User: The target is an antibiotic biosynthesis monooxygenase from Polymorphobacter, possibly a single domain of it: MIIIIARAEVDPEALEIVEAAMAKMMRATWEEPGCISYSMAVEDRERGIISVVERWEDEAAIKRHFAMPHMAIFNAAVAGHGRSMDAKMYDAANERALPA

The starting binder is a nanobody: QVKLQESGGGLVQPGESLTLSCAVSVRSFWLYPLGWYRQAPGKQREMVASINSEDNTKYLDSVKGRFTVSRDNTKNTVKLQMNSLKPEDTAIYYCNAELRYPFSEEDYWGQGTQVTVSS

Computed backbone of the complex, before any changes:
């Protein structure tokens, strides 16, 4: 399993446009083969902070995701509103529940 | 901080072949769409070939069937095989990488390599 954790800063004035685009992007991404989960959410509205967490079965699923048409549509919809982005990819194994 | 360095250009006769190579400075470059562009004297830069994260390729119509783009993820290189070269193919050839993440779009370019096909 692969986990991507990302954080973006966008123009706060564009959050309504960005949130609408994020909703469409998430709905399309949830239908992709190998997408375990995919979440984009506003963390801080005043600063325009977006938190992103993704879980993918393998690298092949991520390669398909980067090539999907809805990726290009999303990037076009939010173009010019991004200020910064940090994204990290992790190999993850040995999933377990939180202690009870 | 992505650095691209082209090599393999030179002077050739019509009908000959060349292989261009582009070294990419980052190990995880396989996520990036990669392309080759060319610019002839007095003309605008044009896309010649591209390859995406799944190795799907696109070509300029005038080079289809003659040029092949490929990548080697173990060597962090992208190659352009150019067969049946014509004088019209004379140009500086540039390697390009597009980093396309949500909320971010960055373009990286190499310095170029000259290809000259004698007339």
């Amino acid at each position: 399993m692969i986990i991507i954790i990302a954080r973006a800063e966008v123009d706060p004035e564009a959050l309504e446009i960005v949130e609408a685009a994020m909703a469409k992007m998430m709905r399309a991404t949830w239908e992709e083969p190998g997408c375990i989960s995919y979440s984009m959410a506003v963390e801080d509205r005043e600063r325009g902070i977006i938190s992103v967490v993704e879980r993918w079965e393998d690298e092949a699923a991520i390669k398909r995701h980067f090539a999907m048409p809805h990726m290009a549509i999303f990037n076009a919809a939010v173009a010019g509103h991004g200020r910064s982005m940090d994204a990290k990819m992790y190999d993850a194994a040995n999933e377990r529940a939180l202690p009870a | 901080q992505v650095k691209l360095q082209e090599s393999g250009g030179g002077l050739v006769q019509p009908g000959e072949s060349l292989t261009l190579s582009c070294a990419v400075s980052v190990r995880s470059f396989w996520l990036y769409p990669l392309g080759w562009y060319r610019q002839a004297p007095g003309k605008q830069r044009e896309m010649v070939a591209s390859i995406n994260s799944e190795d799907n390729t696109k070509y300029l119509d005038s080079v289809k069937g003659r040029f092949t783009v490929s990548r080697d993820n173990t060597k962090n290189t992208v190659k352009l095989q150019m067969n049946s070269l014509k004088p019209e193919d004379t140009a500086i050839y540039y390697c390009n990488a597009e980093l396309r993440y949500p909320f971010s779009e960055e373009d990286y370019w190499g310095q170029g390599t000259q290809v000259t096909v004698s007339s």

Where does it sit?

Advisor: Against target helices and strands. Numbered sequentially, without an antibody scheme, the nanobody's CDR1 and CDR2 meet the helical stretch from target Glu59 to Ala67, while CDR3 reaches a hydrophobic pocket including target Val10, Val18 and Phe74. All structures and binding changes here come from computer prediction, with nothing measured at the bench.

User: The first candidate pairs binder replacements Trp30→Asp and Phe103→Trp. Trp30 lies against target Glu59 and Lys63, and Phe103 fills that pocket. What happens?

Advisor: The pair underperforms the start in silico. No reliable pose emerges, and neither replacement can be blamed individually.

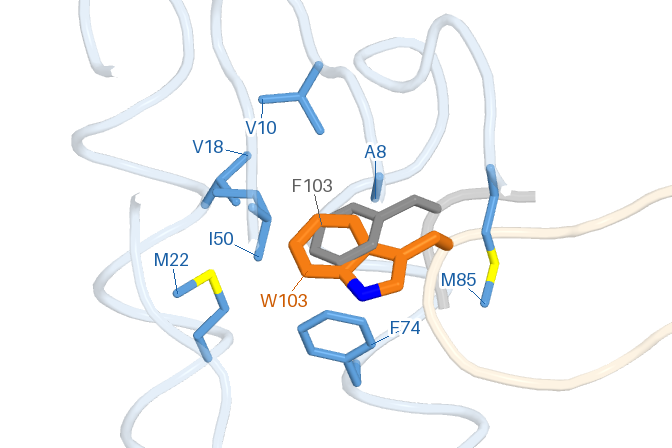
Phe103→Trp near target Val10, Val18 and Phe74, with the old side chain gray, the new one orange and target residues blue. Only one of the repeated predictions is pictured each time, with dashes for its possible hydrogen bonds; the text counts only contacts that most of the models share.

User: And Trp30→Arg alone, beside target Glu59 and Lys63?

Advisor: A predicted loss, again without a dependable pose. Arginine could in principle pair with the glutamate, but the site probably prefers tryptophan's broad ring against the side-chain carbons.

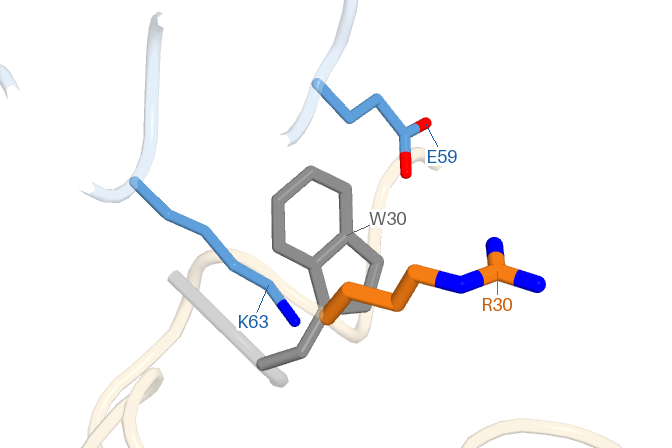
Trp30→Arg beside target Glu59 and Lys63.

User: In CDR2, Ser53 touches target Lys63 and hydrogen-bonds to its backbone. What about Ser53→Thr?

Advisor: It brings a large predicted gain and becomes the running best. Threonine keeps both interactions, while binder Trp30 now reaches target Ile62 and Met89, and binder Leu99 meets target Phe66. The added methyl may settle the loops into a closer fit.

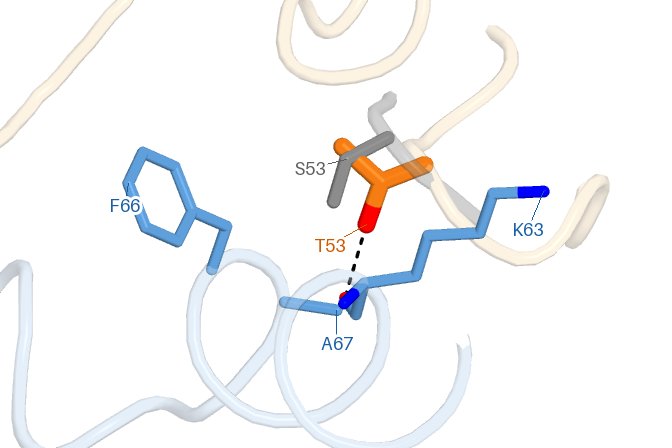
Ser53→Thr with target Lys63, Phe66 and Ala67.

User: Next come Ser104→Ile and Glu106→Lys in CDR3. Ser104 touches target Met85; Glu106 has no stable contact.

Advisor: This candidate outperforms the running best in silico, so both replacements carry forward. Ile104 rests on Met85 and Lys106 remains unengaged, while binder Leu99 loses target Phe66 and binder Phe103 loses target Ile50. Isoleucine plausibly suits methionine better, but the charge reversal could also contribute.

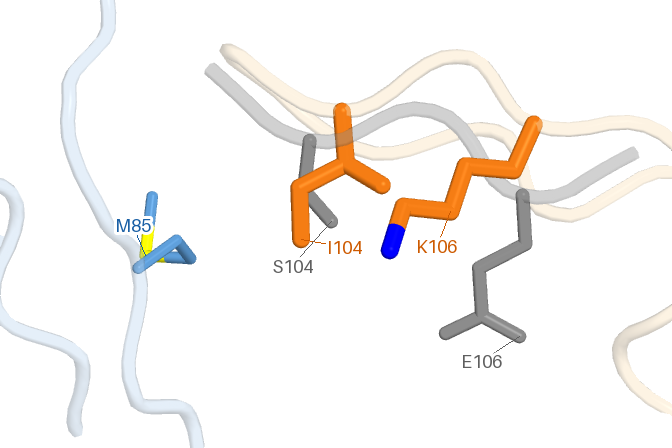
Ser104→Ile and Glu106→Lys, with target Met85.

User: What of Tyr101→His with Phe103→Tyr? Tyr101 now contacts target Ala6, Phe66, Met85 and Ala87 and hydrogen-bonds to target Glu54. Phe103 occupies the pocket, and both backbones bond to target Asn75.

Advisor: The calculation strongly disfavors the pair and cannot place the binder with confidence. Both replacements put polar atoms among hydrophobic neighbors, though their separate effects are unresolved.

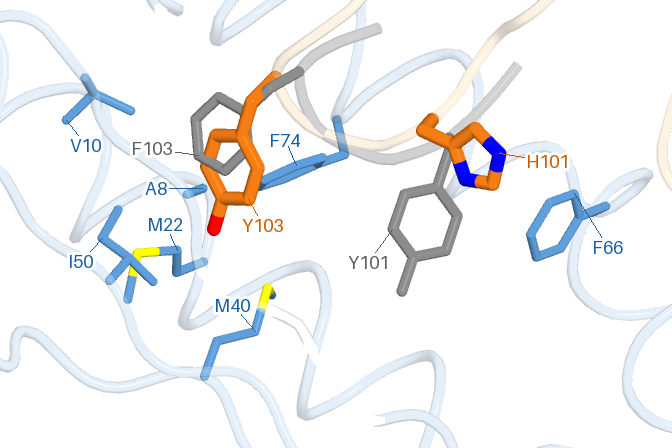
Tyr101→His and Phe103→Tyr near target Val10, Phe66 and Phe74.

User: How about Leu31→Phe with Asn52→His? Leu31 sits on target Phe66, and Asn52 grazes target Ala67.

Advisor: A large predicted loss. Phe31 adds target Ile62 and Met89, and His52 contacts Ala67 and bonds to the target's Lys63 backbone. However, binder Thr53 loses its own bond there, and binder Trp30 leaves target Ile62. The bulkier pair may displace useful neighbors.

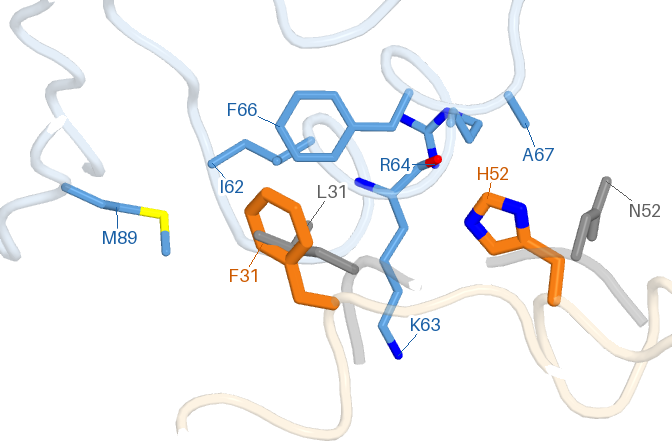
Leu31→Phe and Asn52→His near target Ile62, Lys63, Phe66 and Ala67.

User: And Phe103→Trp by itself? The phenylalanine touches target Ala8, Val10, Val18, Phe74, Val78 and Met85.

Advisor: Predicted binding is essentially unchanged, so Phe103 stays. Tryptophan keeps those contacts and adds target Met22, Met40 and Ile50, so the pocket seems to accept a larger ring without rewarding it. That casts suspicion on Asp30 in the first candidate, although the background differs.

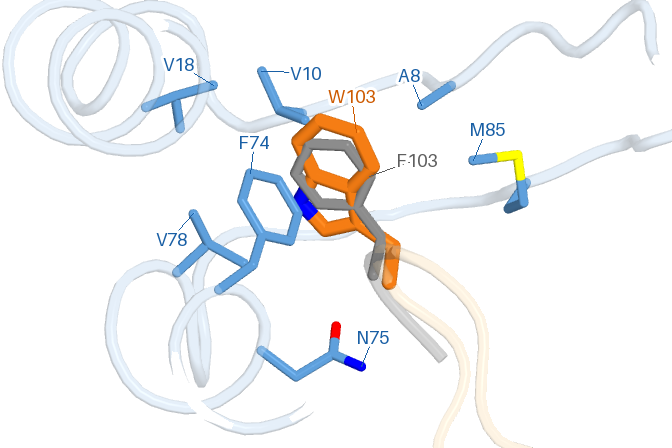
Phe103→Trp among target Val10, Val18, Phe74 and Val78.

User: What does Phe103→Tyr do alone in that pocket?

Advisor: It is predicted to impair binding. Tyrosine keeps the backbone bond to target Asn75 but loses target Val18. Since tryptophan fits, the likely problem is burying a hydroxyl without a partner, rather than size.

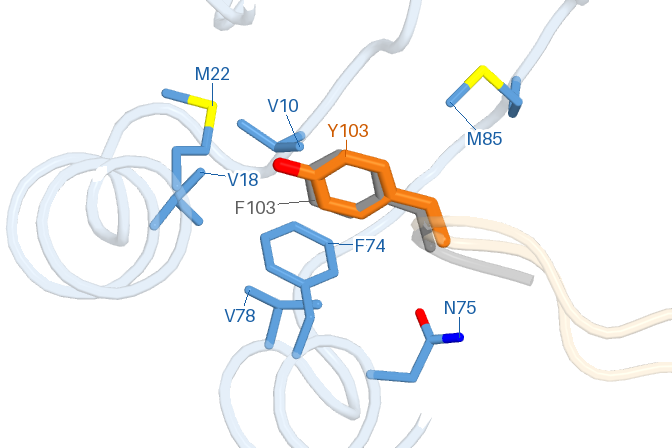
Phe103→Tyr among target Val10, Val18 and Phe74.

User: Consider Tyr101→Leu, replacing the ring that spans target Ala6, Phe66, Met85 and Ala87 and bonds to target Glu54.

Advisor: It underperforms badly in silico. Leucine retains only target Phe66 and the backbone bond to target Asn75, and binder Phe103 loses target Met85. Hydrophobicity apparently cannot substitute for tyrosine's reach and hydroxyl.

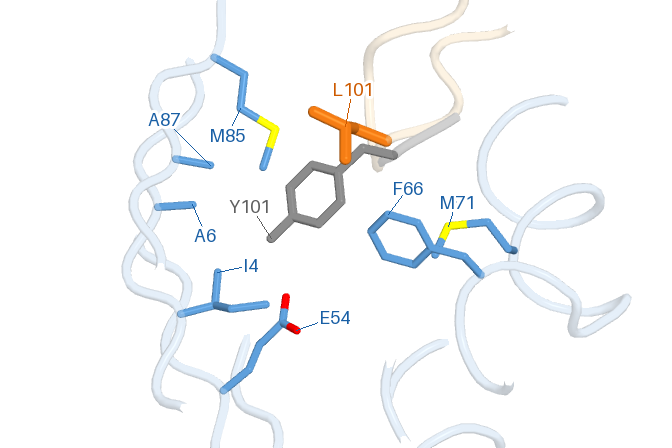
Tyr101→Leu near target Ala6, Glu54, Phe66 and Met85.

User: And Tyr101→Asp, amid the same neighbors?

Advisor: The predicted loss is large, and no trustworthy pose results. Aspartate removes the ring and would bring a negative charge toward target Glu54, probably a poor combination in nonpolar surroundings.

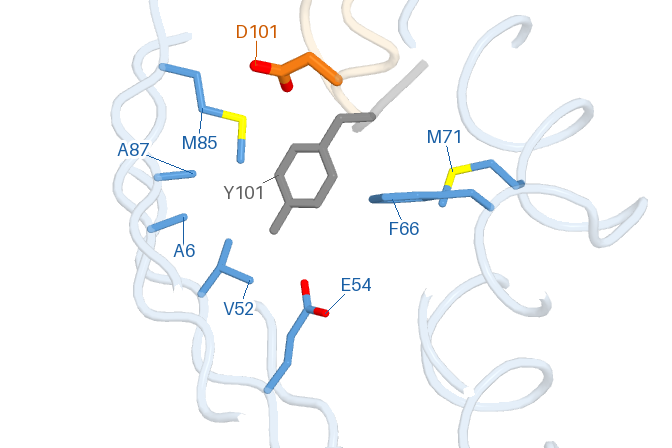
Tyr101→Asp near target Ala6, Glu54 and Phe66.

User: Binder Arg100 only brushes target Phe66 and Met71. How does Arg100→Trp fare?

Advisor: It is strongly disfavored by the calculation. Tryptophan merely skims Phe66. Binder Glu105 loses target Asn75, while binder Phe103 gains target Met22 and Ile50. These shifts do not explain so large an effect; arginine may support the loop's shape.

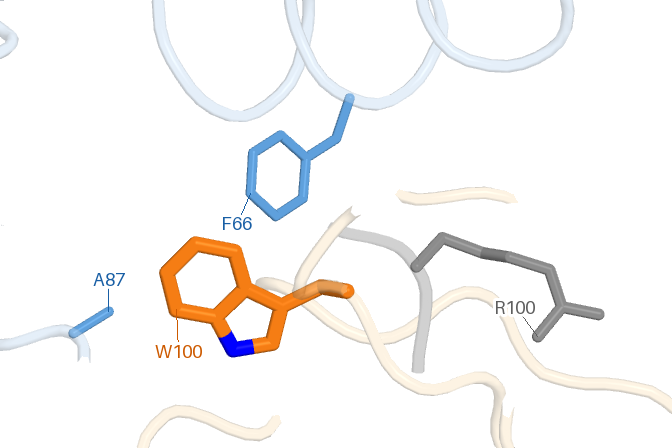
Arg100→Trp near target Phe66 and Ala87.

User: What about Tyr101→Lys, where the tyrosine hydroxyl meets target Glu54?

Advisor: It is predicted to impair binding severely. No salt bridge appears, and only the backbone bond to target Asn75 survives. Binder Phe103 also trades target Met85 for Met22. A flexible, charged chain seems unable to fill the ring's space.

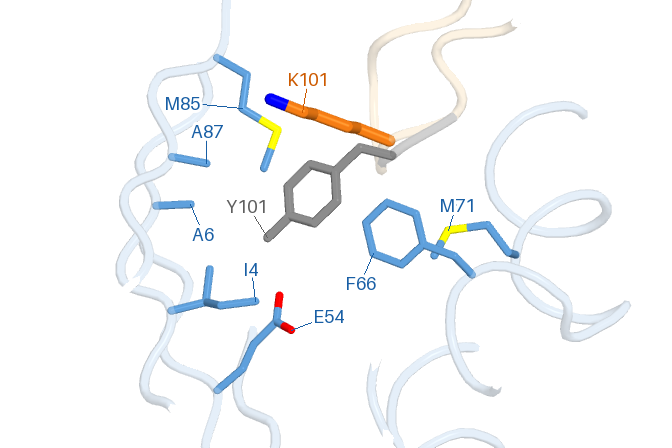
Tyr101→Lys near target Glu54, Phe66 and Met85.

User: Thr53 touches target Lys63 and bonds to its backbone. What follows from Thr53→Trp?

Advisor: A steep predicted loss. Tryptophan spreads over target Lys63, Arg64 and Ala67 without the hydrogen bond, and binder Trp30 loses target Ile62 and Met89. Its bulk probably pushes the loops out of position.

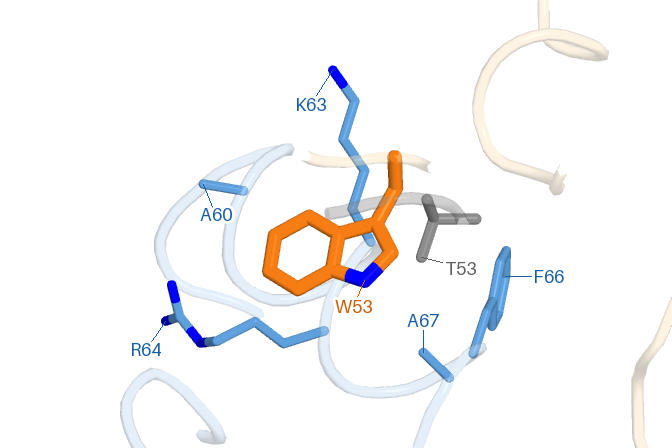
Thr53→Trp near target Lys63, Arg64 and Ala67.

User: The binder's own Glu54 lies against target Lys63 and Arg64. What does Glu54→Ile do?

Advisor: The calculation favors it, making it the running best. Isoleucine keeps both contacts and adds target Ala67. Despite the nearby positive charges, glutamate had no predicted salt bridge, and a nonpolar side chain probably suits the carbon stems of lysine and arginine better.

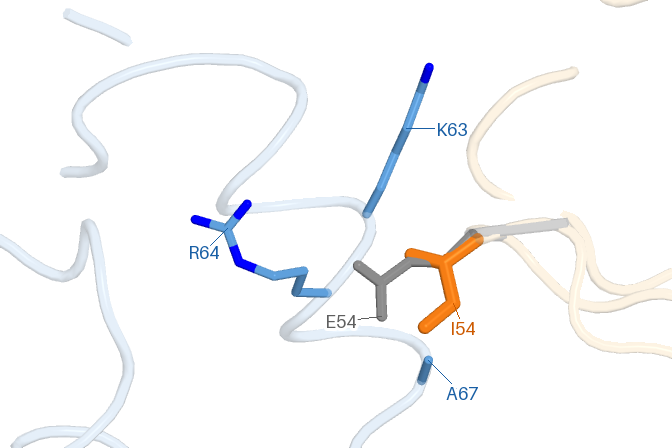
Glu54→Ile against target Lys63, Arg64 and Ala67.

User: On that background, what of Tyr101→Val? Tyrosine still touches target Ala6, Glu54, Phe66, Met85 and Ala87.

Advisor: Valine underperforms in silico. It keeps just target Phe66 and the backbone bond to target Asn75. Binder Pro102 loses target Met40, while binder Ile104 gains target Ser84. Like leucine, valine probably leaves the site underfilled.

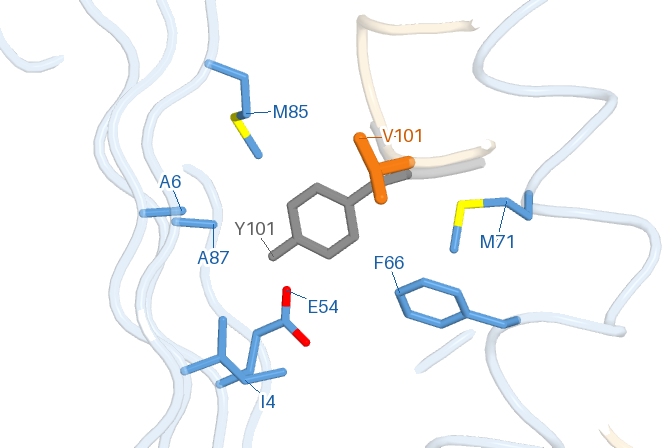
Tyr101→Val near target Ala6, Glu54 and Phe66.

User: Take Leu31→Met with Thr53→Tyr. The old residues hold target Phe66 and Lys63, respectively.

Advisor: Together they give a large predicted loss. Met31 adds target Met89, but Tyr53 leaves Lys63 for Phe66 and Ala67. Binder Tyr101 also loses its hydrogen bonds to target Glu54 and Asn75. The disturbance seems to spread into CDR3, though either replacement could be responsible.

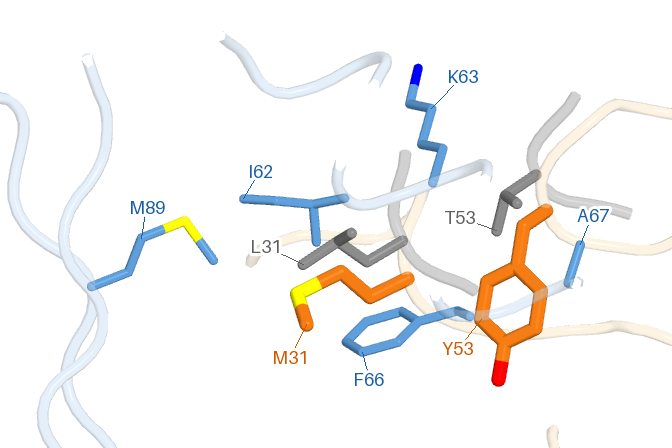
Leu31→Met and Thr53→Tyr near target Lys63, Phe66 and Met89.

User: Pro102 contacts target Met40, Met71 and Phe74. How about Pro102→Ile?

Advisor: The prediction is about level, so proline stays. Isoleucine keeps Phe74 and swaps the two methionines for target Val52 and Met85. One set of hydrophobic contacts apparently compensates for another.

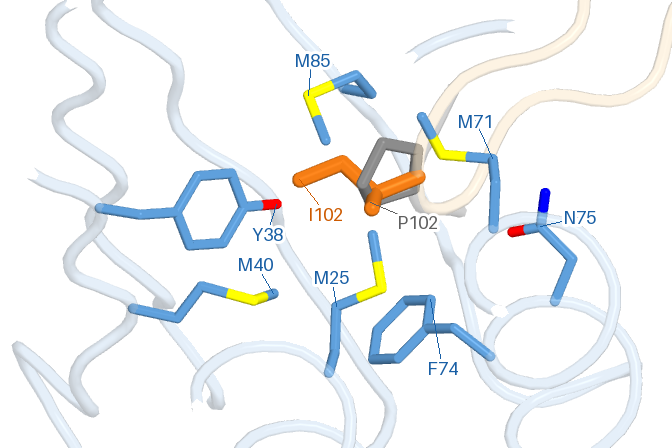
Pro102→Ile near target Met40, Met71, Phe74 and Met85.

User: And Leu31→Phe alone, where leucine rests on target Phe66?

Advisor: It is predicted to impair binding sharply. Phenylalanine keeps Phe66 and adds target Met89, binder Trp30 gains a hydrogen bond to target Glu59, and binder Tyr101 reaches target Ile4. The contacts leave the loss unexplained, although the ring may crowd the site.

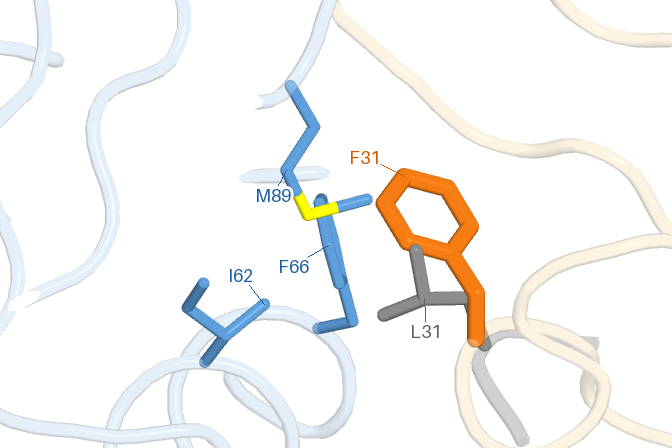
Leu31→Phe near target Ile62, Phe66 and Met89.

User: What about Thr53→Asp, at the hydrogen bond to target Lys63's backbone?

Advisor: The calculation heavily disfavors it. Aspartate only grazes target Lys63, Phe66 and Ala67, and binder Ile54 loses target Arg64. A carboxylate cannot donate a hydrogen bond as a hydroxyl can, which may explain why modest size is not enough.

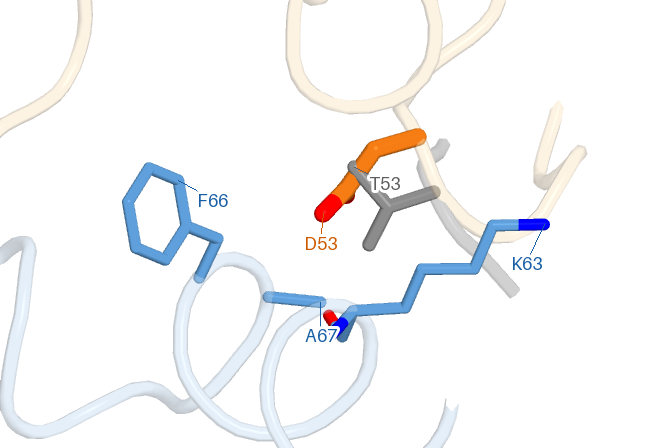
Thr53→Asp near target Lys63, Phe66 and Ala67.

User: Which design comes out best overall?

Advisor: The one carrying Ser53→Thr, Glu54→Ile, Ser104→Ile and Glu106→Lys. It far outperforms the start in silico and has a confidently modelled interface: QVKLQESGGGLVQPGESLTLSCAVSVRSFWLYPLGWYRQAPGKQREMVASINTIDNTKYLDSVKGRFTVSRDNTKNTVKLQMNSLKPEDTAIYYCNAELRYPFIEKDYWGQGTQVTVSS

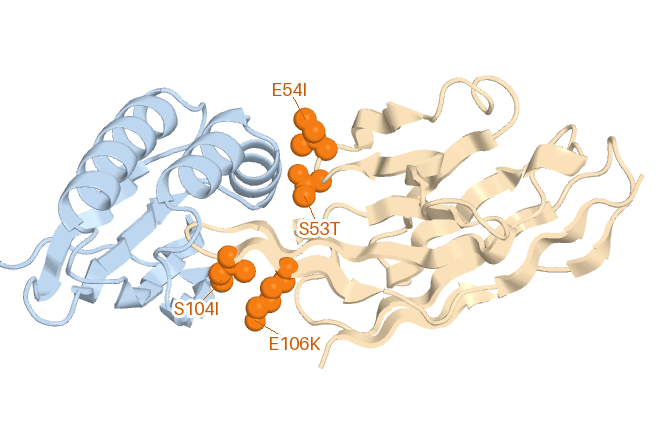
The final complex, with the target pale blue, the binder pale orange and side chains differing from the start as orange spheres.

User: So what does this target want from a binder?

Advisor: The predictions favor a hydrophobic CDR3 held by a few hydrogen bonds. Binder position 101 wants tyrosine, whose ring meets target Phe66 and Met85 while its hydroxyl reaches target Glu54. Position 103 wants phenylalanine or tryptophan in the pocket, and both positions bond through their backbones to target Asn75. Proline or isoleucine serves at 102. Ile104 and Lys106 are favored as a pair, untested separately.

Along the target helix, the calculation prefers binder Trp30, Leu31, a small hydroxyl-bearing Thr53 at the target's Lys63 backbone, and a nonpolar Ile54. It disfavors charge at 30, 53 and 101, aliphatic side chains at 101, tyrosine at 103, and large rings at 31, 53 and 100. Extra contacts alone do not reliably improve predicted binding.